The target was Protein ArsC, from Archaea.

Target sequence: MEKFSILFACIGNSCRSQMAEGIAKHLSKGKASIQSAGTKPEEKVTPFAVQVMKELGIDISHQKPKLITVDMLRVSTHFISMGRGVQESCPVPIGVPNVEDWDLEDPWGKDIQFFRKTRDNIKEKVEHLLKKLLD

Starting binder sequence: QQEEEEEELSEEEYERLEEEAMEFLEFFIEQGVISEKQAKGTLEWMKRQAKEKNAKAFKEFFDNLREQHKEVMEKVRRRRRKQQ

Backbone model:
């Protein structure tokens, strides 16, 4: 039974939060429960996100955008929003002990180099988070 | 004619529940549980679920607000008893 349950959220759940889920699942090696969700989910993970994650050897092609639920919030020890705009369209995470915002720029519509920069920024933040929780 | 339980909410039912949700959120602001910005975001999100006819998500979050309202009310009552 995992001591930590992390929910990554953005609006579309197609770029940032999906990459964060993939990286966190890979690095936590089953020692934390990892989910992602959107407040207004898109239909699929963006192709650029799948591509840049594959460059790290992480396959997120089967992950799917999904709407945030009360059950996700109830089981979460950490709620991490990818950017500040989430607060304006997000149900408040009442009862979640740790709430953070990573203030990441939305990569939607940008080129693949921007996606690589976003991915790397997320990787650093996930590494820091997991070191703090699992060490 | 047989009566059947409907799963969908009418526009009028959505509006009524949105008004109740707003009252819960206003109470949470007054008690310092959430900020005004958080309350506005929650209400706008629920309004979008109503517009998109996502009754399941709407009802789940409404019921959660109602449950949280009961919990906050009980905390307030306990504090007043201790201050006697």
């Amino acid at each position: 039974m995992e001591k930590f349950s992390i929910l990554f959220a953005c609006i579309g759940n197609s770029c940032r939060s999906q990459m964060a889920e993939g990286i966190a699942k890979h690095l936590s090696k089953g020692k934390a429960s990892i989910q992602s969700a959107g407040t207004k989910p898109e239909e699929k993970v963006t192709p650029f996100a799948v591509q840049v994650m594959k460059e790290l050897g992480i396959d997120i092609s089967h992950q799917k955008p999904k709407l945030i639920t009360v059950d996700m919030l109830r089981v979460s020890t950490h709620f991490i929003s990818m950017g500040r705009g989430v607060q304006e369209s997000c149900p408040v995470p009442i009862g979640v002990p740790n709430v953070e915002d990573w203030d990441l720029e939305d990569p939607w519509g940008k080129d693949i180099q921007f996606f690589r920069k976003t991915r790397d920024n997320i990787k650093e933040k996930v590494e820091h988070l997991l070191k703090k929780l699992l060490d | 004619q047989q009566e059947e339980e409907e799963e969908e909410l009418s526009e009028e039912e959505y509006e009524r529940l949105e008004e109740e949700a707003m009252e819960f959120l206003e109470f949470f602001i007054e008690q310092g549980v959430i900020s005004e910005k958080q309350a506005k975001g929650t209400l706008e999100w629920m309004k979008r679920q109503a517009k998109e006819k996502n009754a399941k998500a709407f009802k789940e979050f409404f019921d959660n607000l109602r449950e949280q309202h009961k919990e906050v009310m009980e905390k307030v009552r306990r504090r007043r008893r201790k201050q006697q």

All structures and binding outcomes described here were predicted computationally, and none was measured.

Round 1 introduced G41H in helix 3 of the binder, where the glycine lay just within reach of target residues Q87, E88, S89 and C90. The variant came out behind the parent in the prediction and could not be placed reliably on the target. Glycine has no side chain, so its close approach to this stretch may have left little room for a ring.

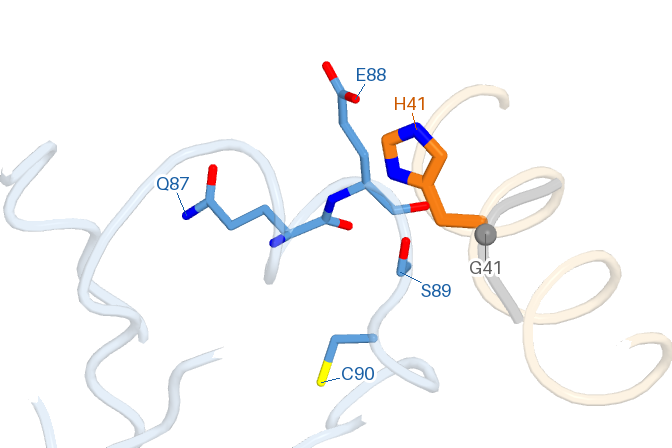
G41H beside target Q87, E88, S89 and C90, with the old side chain in gray, the new one in orange and target residues in blue. Here and below, any dashes link polar atoms that lie close in one sampled model; a bond that most other predictions lack is treated as absent in the text.

Round 2 tested L65F in helix 4, at a leucine that only grazed target I94. The modelled interface deteriorated sharply, and no dependable binding mode emerged. So faint a contact does not explain the loss, although the larger ring may have disturbed the packing of the binder's own helices.

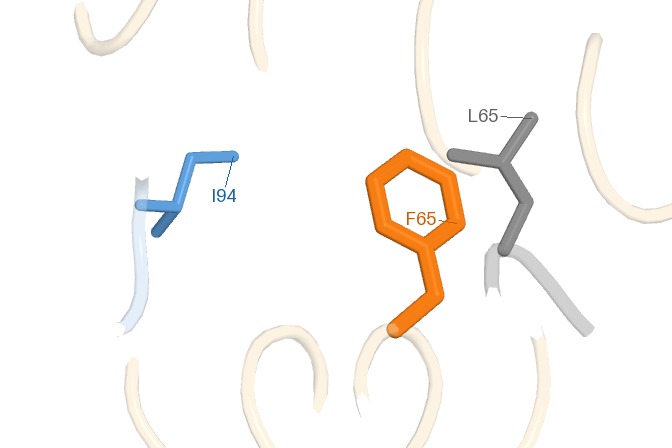
L65F and target I94.

Round 3 combined T42D/E60T/F61M/E67D. In the parent, T42 rested against target P91 and hydrogen-bonded to the backbone of V92, while F61 lay against target I68, T69, V70, L73 and P91. Binder E60 brushed target T69 and V70, and E67 had no consistent partner. This variant fell far behind in the prediction, its placement uncertain. A charge beside P91 and the loss of the aromatic ring were both plausible causes, but the four mutations could not be separated.

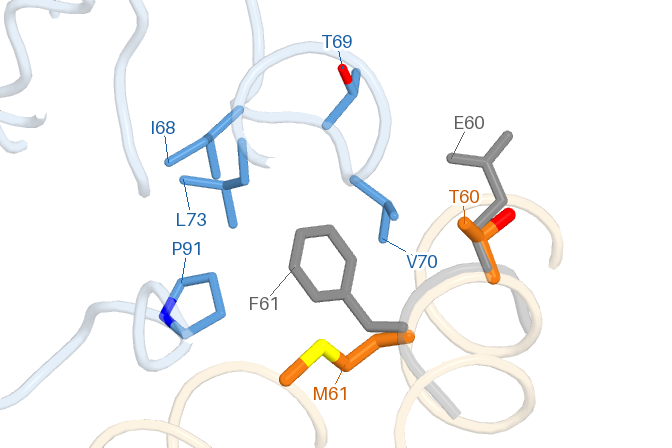
F61M and E60T, overlaid on the parent's pose, with target I68, T69, V70, L73 and P91.

In round 4, I34W replaced a binder loop residue that sat against target V92 and I94. The modelled interface deteriorated severely, leaving no well-defined complex. Tryptophan is also hydrophobic, so its bulk and shape were the more likely difficulty.

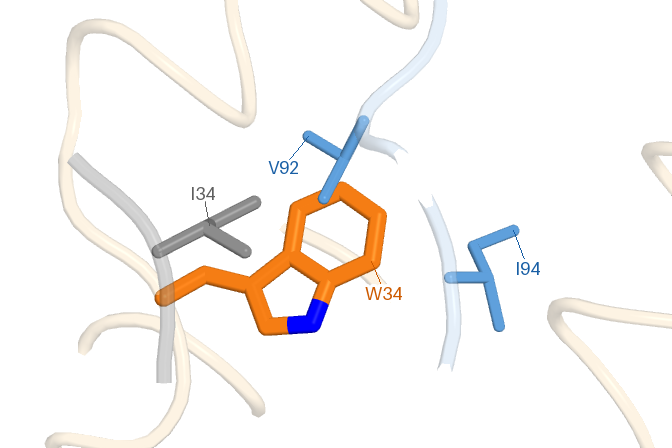
I34W with target V92 and I94.

Round 5 made G41K, at the glycine skirting target Q87 to C90. The variant came out far behind in the prediction and lacked a reliable pose. Lysine could in principle pair with target E88, but any such benefit was apparently outweighed, consistent with the shortage of space suggested by histidine.

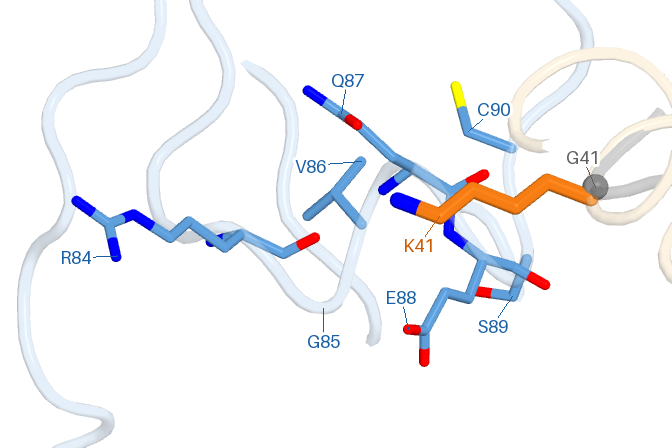
G41K, overlaid on the parent's pose, with target R84 to C90.

Round 6 introduced E44M in helix 3, where the glutamate made marginal contact with target E88. The prediction was essentially level with the parent, which was retained. Methionine touched E88 just as lightly, and a backbone-to-backbone hydrogen bond appeared between binder T42 and target C90. Removing one of two neighboring negative charges brought no clear benefit, suggesting that this position was peripheral.

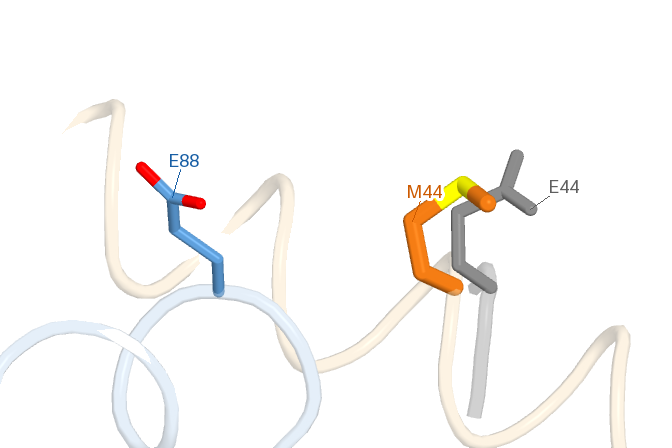
E44M and target E88.

Round 7 tested F28N in helix 2, whose phenylalanine leaned on target I94. The modelled interface deteriorated, and the binder's position became uncertain. A small polar amide was probably a poor substitute for the ring as a cover for this hydrophobic target side chain.

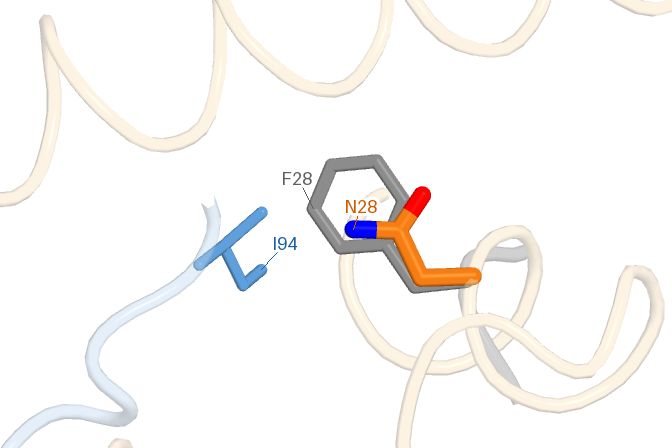
F28N and target I94.

Round 8 brought together G41L/F61E/N64W/Q68Y. Binder G41 had bordered target Q87 to C90, and F61 had covered the patch around target I68, V70, L73 and P91. Binder N64 had contacted target V70, and Q68 target I94. The combination finished far behind in the prediction, without a trustworthy pose. A carboxylate on a hydrophobic patch and added bulk at position 41 were each plausible liabilities, so little could be inferred about the two new aromatic residues.

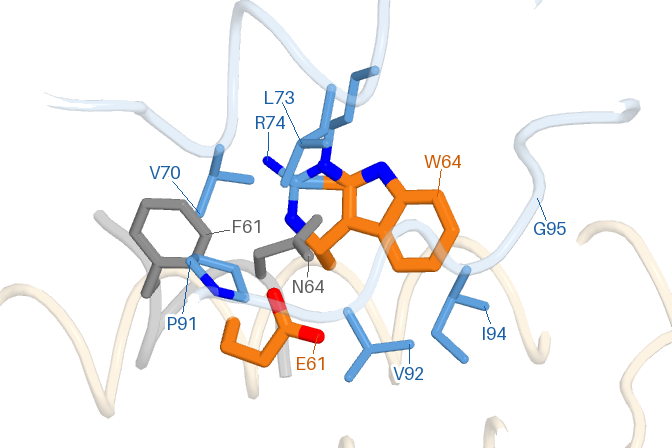
F61E and N64W with target V70, L73, R74, P91, V92, I94 and G95.

In round 9, F61L alone replaced the ring spanning target I68, T69, V70, L73 and P91. The modelled interface deteriorated greatly, and no settled arrangement of the two chains was found. Hydrophobicity alone thus seemed insufficient, perhaps because a broad, flat ring was needed to bridge the two target segments that form this patch.

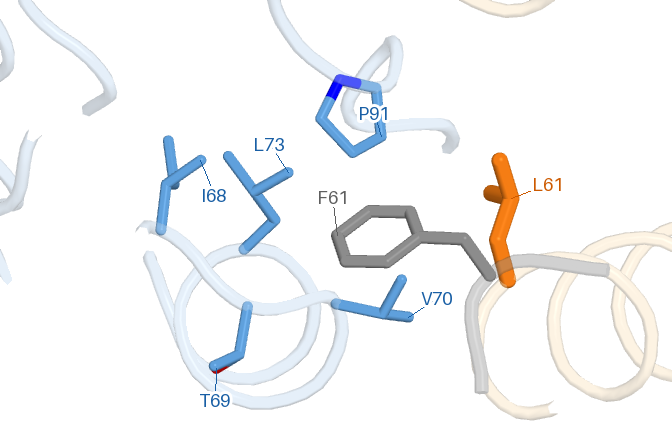
F61L with target I68, T69, V70, L73 and P91.

Round 10 examined G41L by itself, next to target Q87 to C90. The prediction put it far behind the parent and gave no reliable placement. Aromatic, charged and aliphatic side chains had now all fared poorly here, pointing to size as the shared problem.

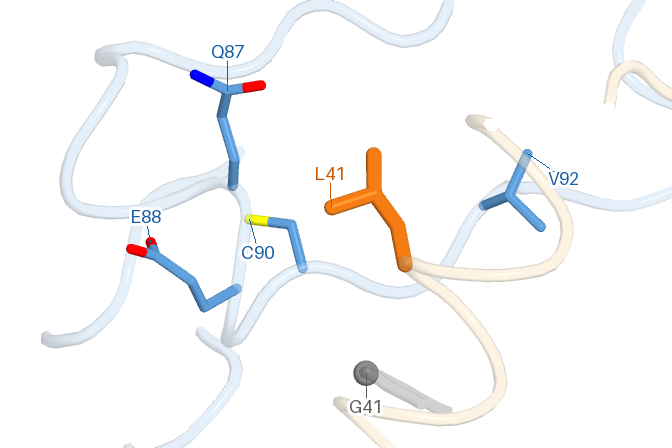
G41L with target Q87, E88, C90 and V92.

Round 11 combined K37I/E52P/F61M/N64L. Binder K37 had lightly touched target Q87 and E88, and E52 had grazed target K40. Binder F61 had occupied the hydrophobic patch, with N64 beside it on target V70. The modelled interface deteriorated markedly, and the pose was unresolved. Proline may have disrupted helix 3, and the ring at position 61 was again missing, but neither effect was isolated.

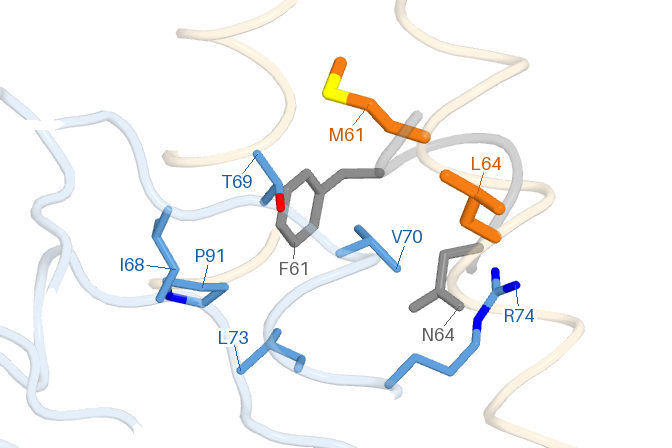
F61M and N64L with target I68, T69, V70, L73, R74 and P91.

Round 12 made T42V/F61L/L65Q/E67R. In the parent, T42 engaged target P91 and the V92 backbone, F61 covered its patch, L65 brushed target I94, and E67 had no regular contact. The variant came out far behind in the prediction and could not be positioned with confidence. F61L had caused a large loss by itself and could have accounted for this one, though valine also lacked threonine's hydrogen-bonding hydroxyl.

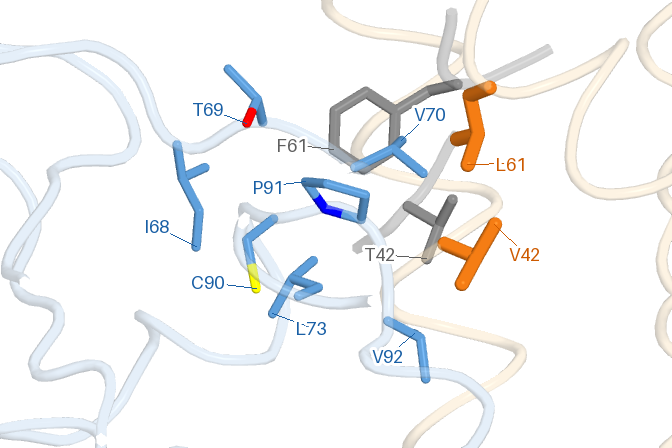
F61L and T42V with target I68, T69, V70, L73, C90, P91 and V92.

Round 13 introduced F28E/K37H/F61D/Q68E. Binder F28 and Q68 had both lain against target I94, K37 had grazed target Q87 and E88, and F61 had bridged the patch from target I68 to P91. The modelled interface deteriorated severely, with no credible complex. Three carboxylates now occupied positions that had faced largely nonpolar surface, where shedding their water would probably be costly, although their individual shares were unknown.

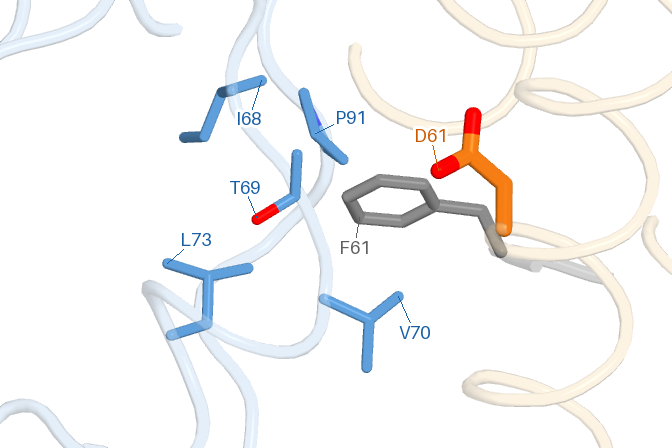
F61D, overlaid on the parent's pose, with target I68, T69, V70, L73 and P91.

Round 14 tested T42I, at the threonine that touched target P91 and hydrogen-bonded to the V92 backbone. This single mutation left the design far behind in the prediction, with an uncertain pose. Isoleucine keeps the branching but is larger and has no hydroxyl. Together with the aspartate and valine combinations, this suggested a need for a small, neutral hydrogen-bond donor.

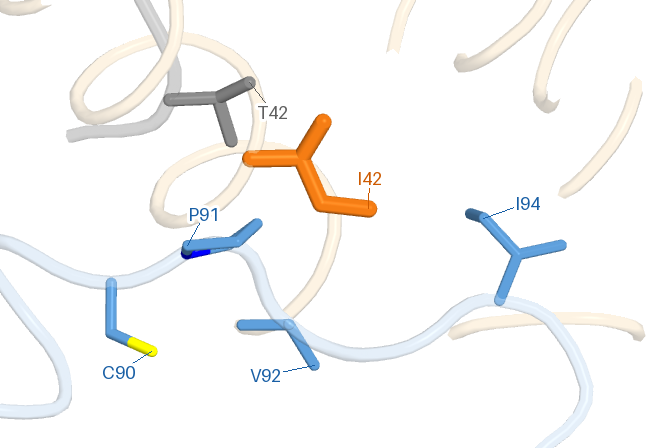
T42I with target C90, P91, V92 and I94.

In round 15, I34G removed the side chain that met target V92 and I94. The modelled interface deteriorated, and the binder had no firm placement. Glycine offered no hydrophobic surface and may have loosened the loop. Since tryptophan had also lost ground, a medium-sized side chain appeared to fit best.

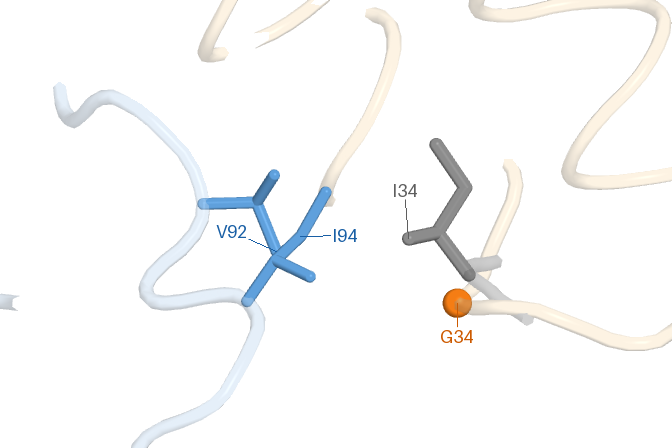
I34G, overlaid on the parent's pose, with target V92 and I94.

Round 16 made F61I, again at the ring contacting target I68, T69, V70, L73 and P91. The variant came out behind in the prediction and gave no dependable pose. Like leucine, isoleucine probably could not cover as much of the patch as phenylalanine.

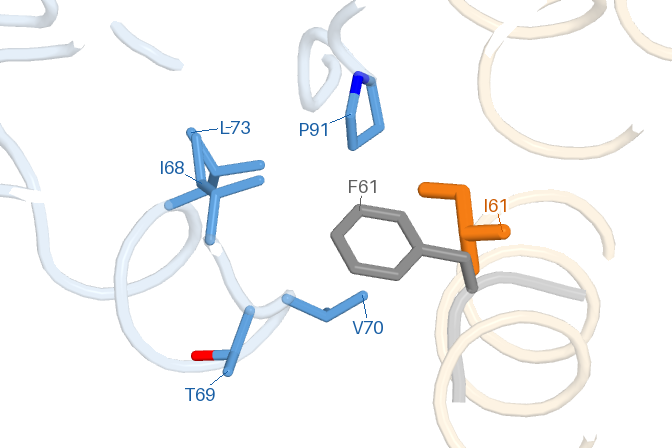
F61I with target I68, T69, V70, L73 and P91.

Round 17 introduced N64Y in helix 4, where asparagine had contacted only target V70. The modelled interface improved, and this variant became the parent. Tyrosine lay against target V70, L73 and I94 and hydrogen-bonded to the I94 backbone, while binder F61 lost its contacts with T69 and L73. The ring probably helped by extending hydrophobic coverage, with its hydroxyl providing a polar anchor. Tryptophan and leucine had been tried here only alongside replacements of F61, so their own merits remained unknown.

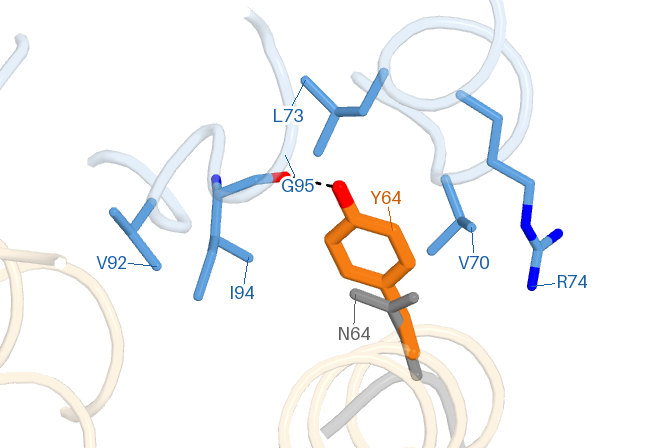
N64Y with target V70, L73, R74, V92, I94 and G95.

Round 18 added A57L to the N64Y parent, at a helix 4 alanine that only just reached target L67. The prediction placed the variant far behind. Leucine made fuller contact with target L67, but binder W45 lost both its hydrogen bond to the target T39 backbone and its contact with target I68. The larger side chain may have crowded W45, gaining one local contact at its neighbor's expense.

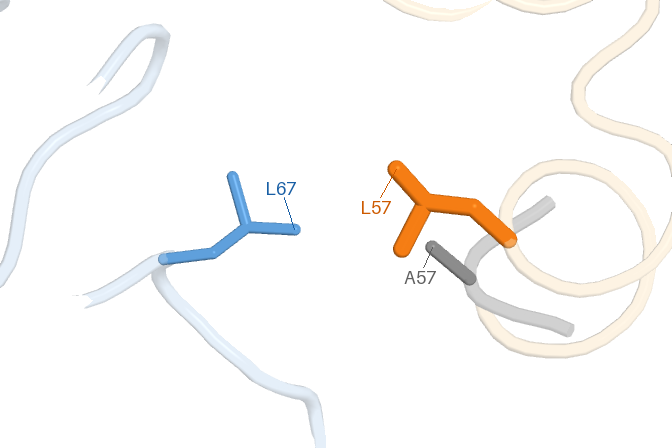
A57L and target L67.

Round 19 applied S35T/K37R/W45F/E60D to the same parent. Binder S35 had no consistent partner, K37 brushed target Q87, and E60 brushed target V70. Binder W45 lay against target T39, L67, I68, S89 and P91 and hydrogen-bonded to the T39 backbone. The variant came out ahead in the prediction, and all four mutations were carried forward. F45 kept the contacts with T39, L67, I68 and P91 but lost S89 and the hydrogen bond, while binder F61 gained contacts with target I68, T69 and L73. T35 still had no partner, R37 grazed target Q87 and E88, and D60 remained marginal. The smaller ring may have let F61 settle more fully, but no variant isolated that effect.

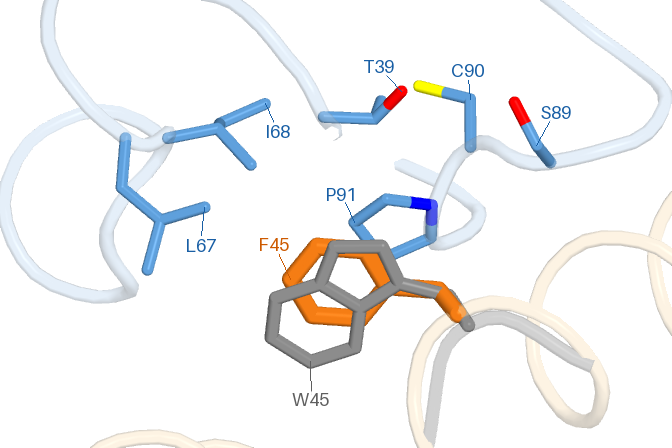
W45F with target T39, L67, I68, S89, C90 and P91.

The best design overall carried S35T/K37R/W45F/E60D/N64Y. It came out far ahead of the starting binder in the prediction, with a confidently modelled interface.

Final binder sequence: QQEEEEEELSEEEYERLEEEAMEFLEFFIEQGVITERQAKGTLEFMKRQAKEKNAKAFKDFFDYLREQHKEVMEKVRRRRRKQQ

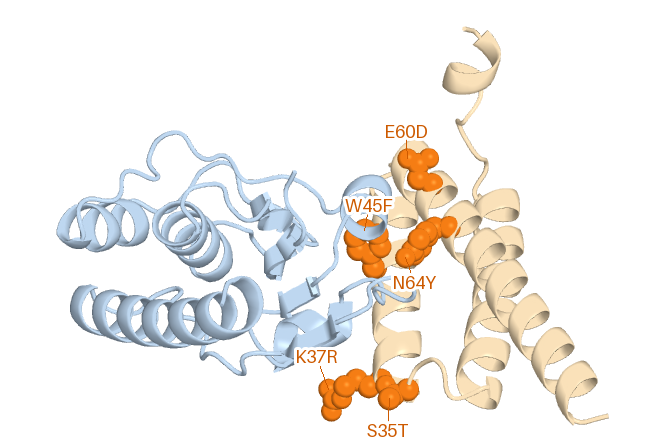
The final complex, with the target in pale blue, the binder in pale orange and side chains that differ from the start as orange spheres.

Overall, the predictions favored aromatic cover of the target's hydrophobic surface. Binder F61 spanned target I68, T69, V70, L73 and P91, and F45 met target T39, L67, I68 and P91. Tyrosine at binder position 64 covered target V70 and L73, and in the final model its backbone hydrogen-bond partner was G95 rather than I94. Along the target loop, V92 was met by the medium-sized I34 and by Q38, and I94 by F28 and Q68.

Polar anchors complemented this packing. Binder T42 rested on target P91 and hydrogen-bonded to the backbones of C90 and V92. Binder R48 bonded to the target T39 backbone and lay against K40, and binder E67 formed a salt bridge with target R74, although neither binder residue was tested alone.

The predictions favored keeping glycine at binder position 41, threonine at 42 and phenylalanine at 28 and 61. They disfavored added bulk at 34, 41, 57 and 65, removal of the side chain at 34, and aliphatic substitutes at 42 or 61. Acidic residues facing the hydrophobic surface also appeared unfavorable, though that evidence came only from combined mutations.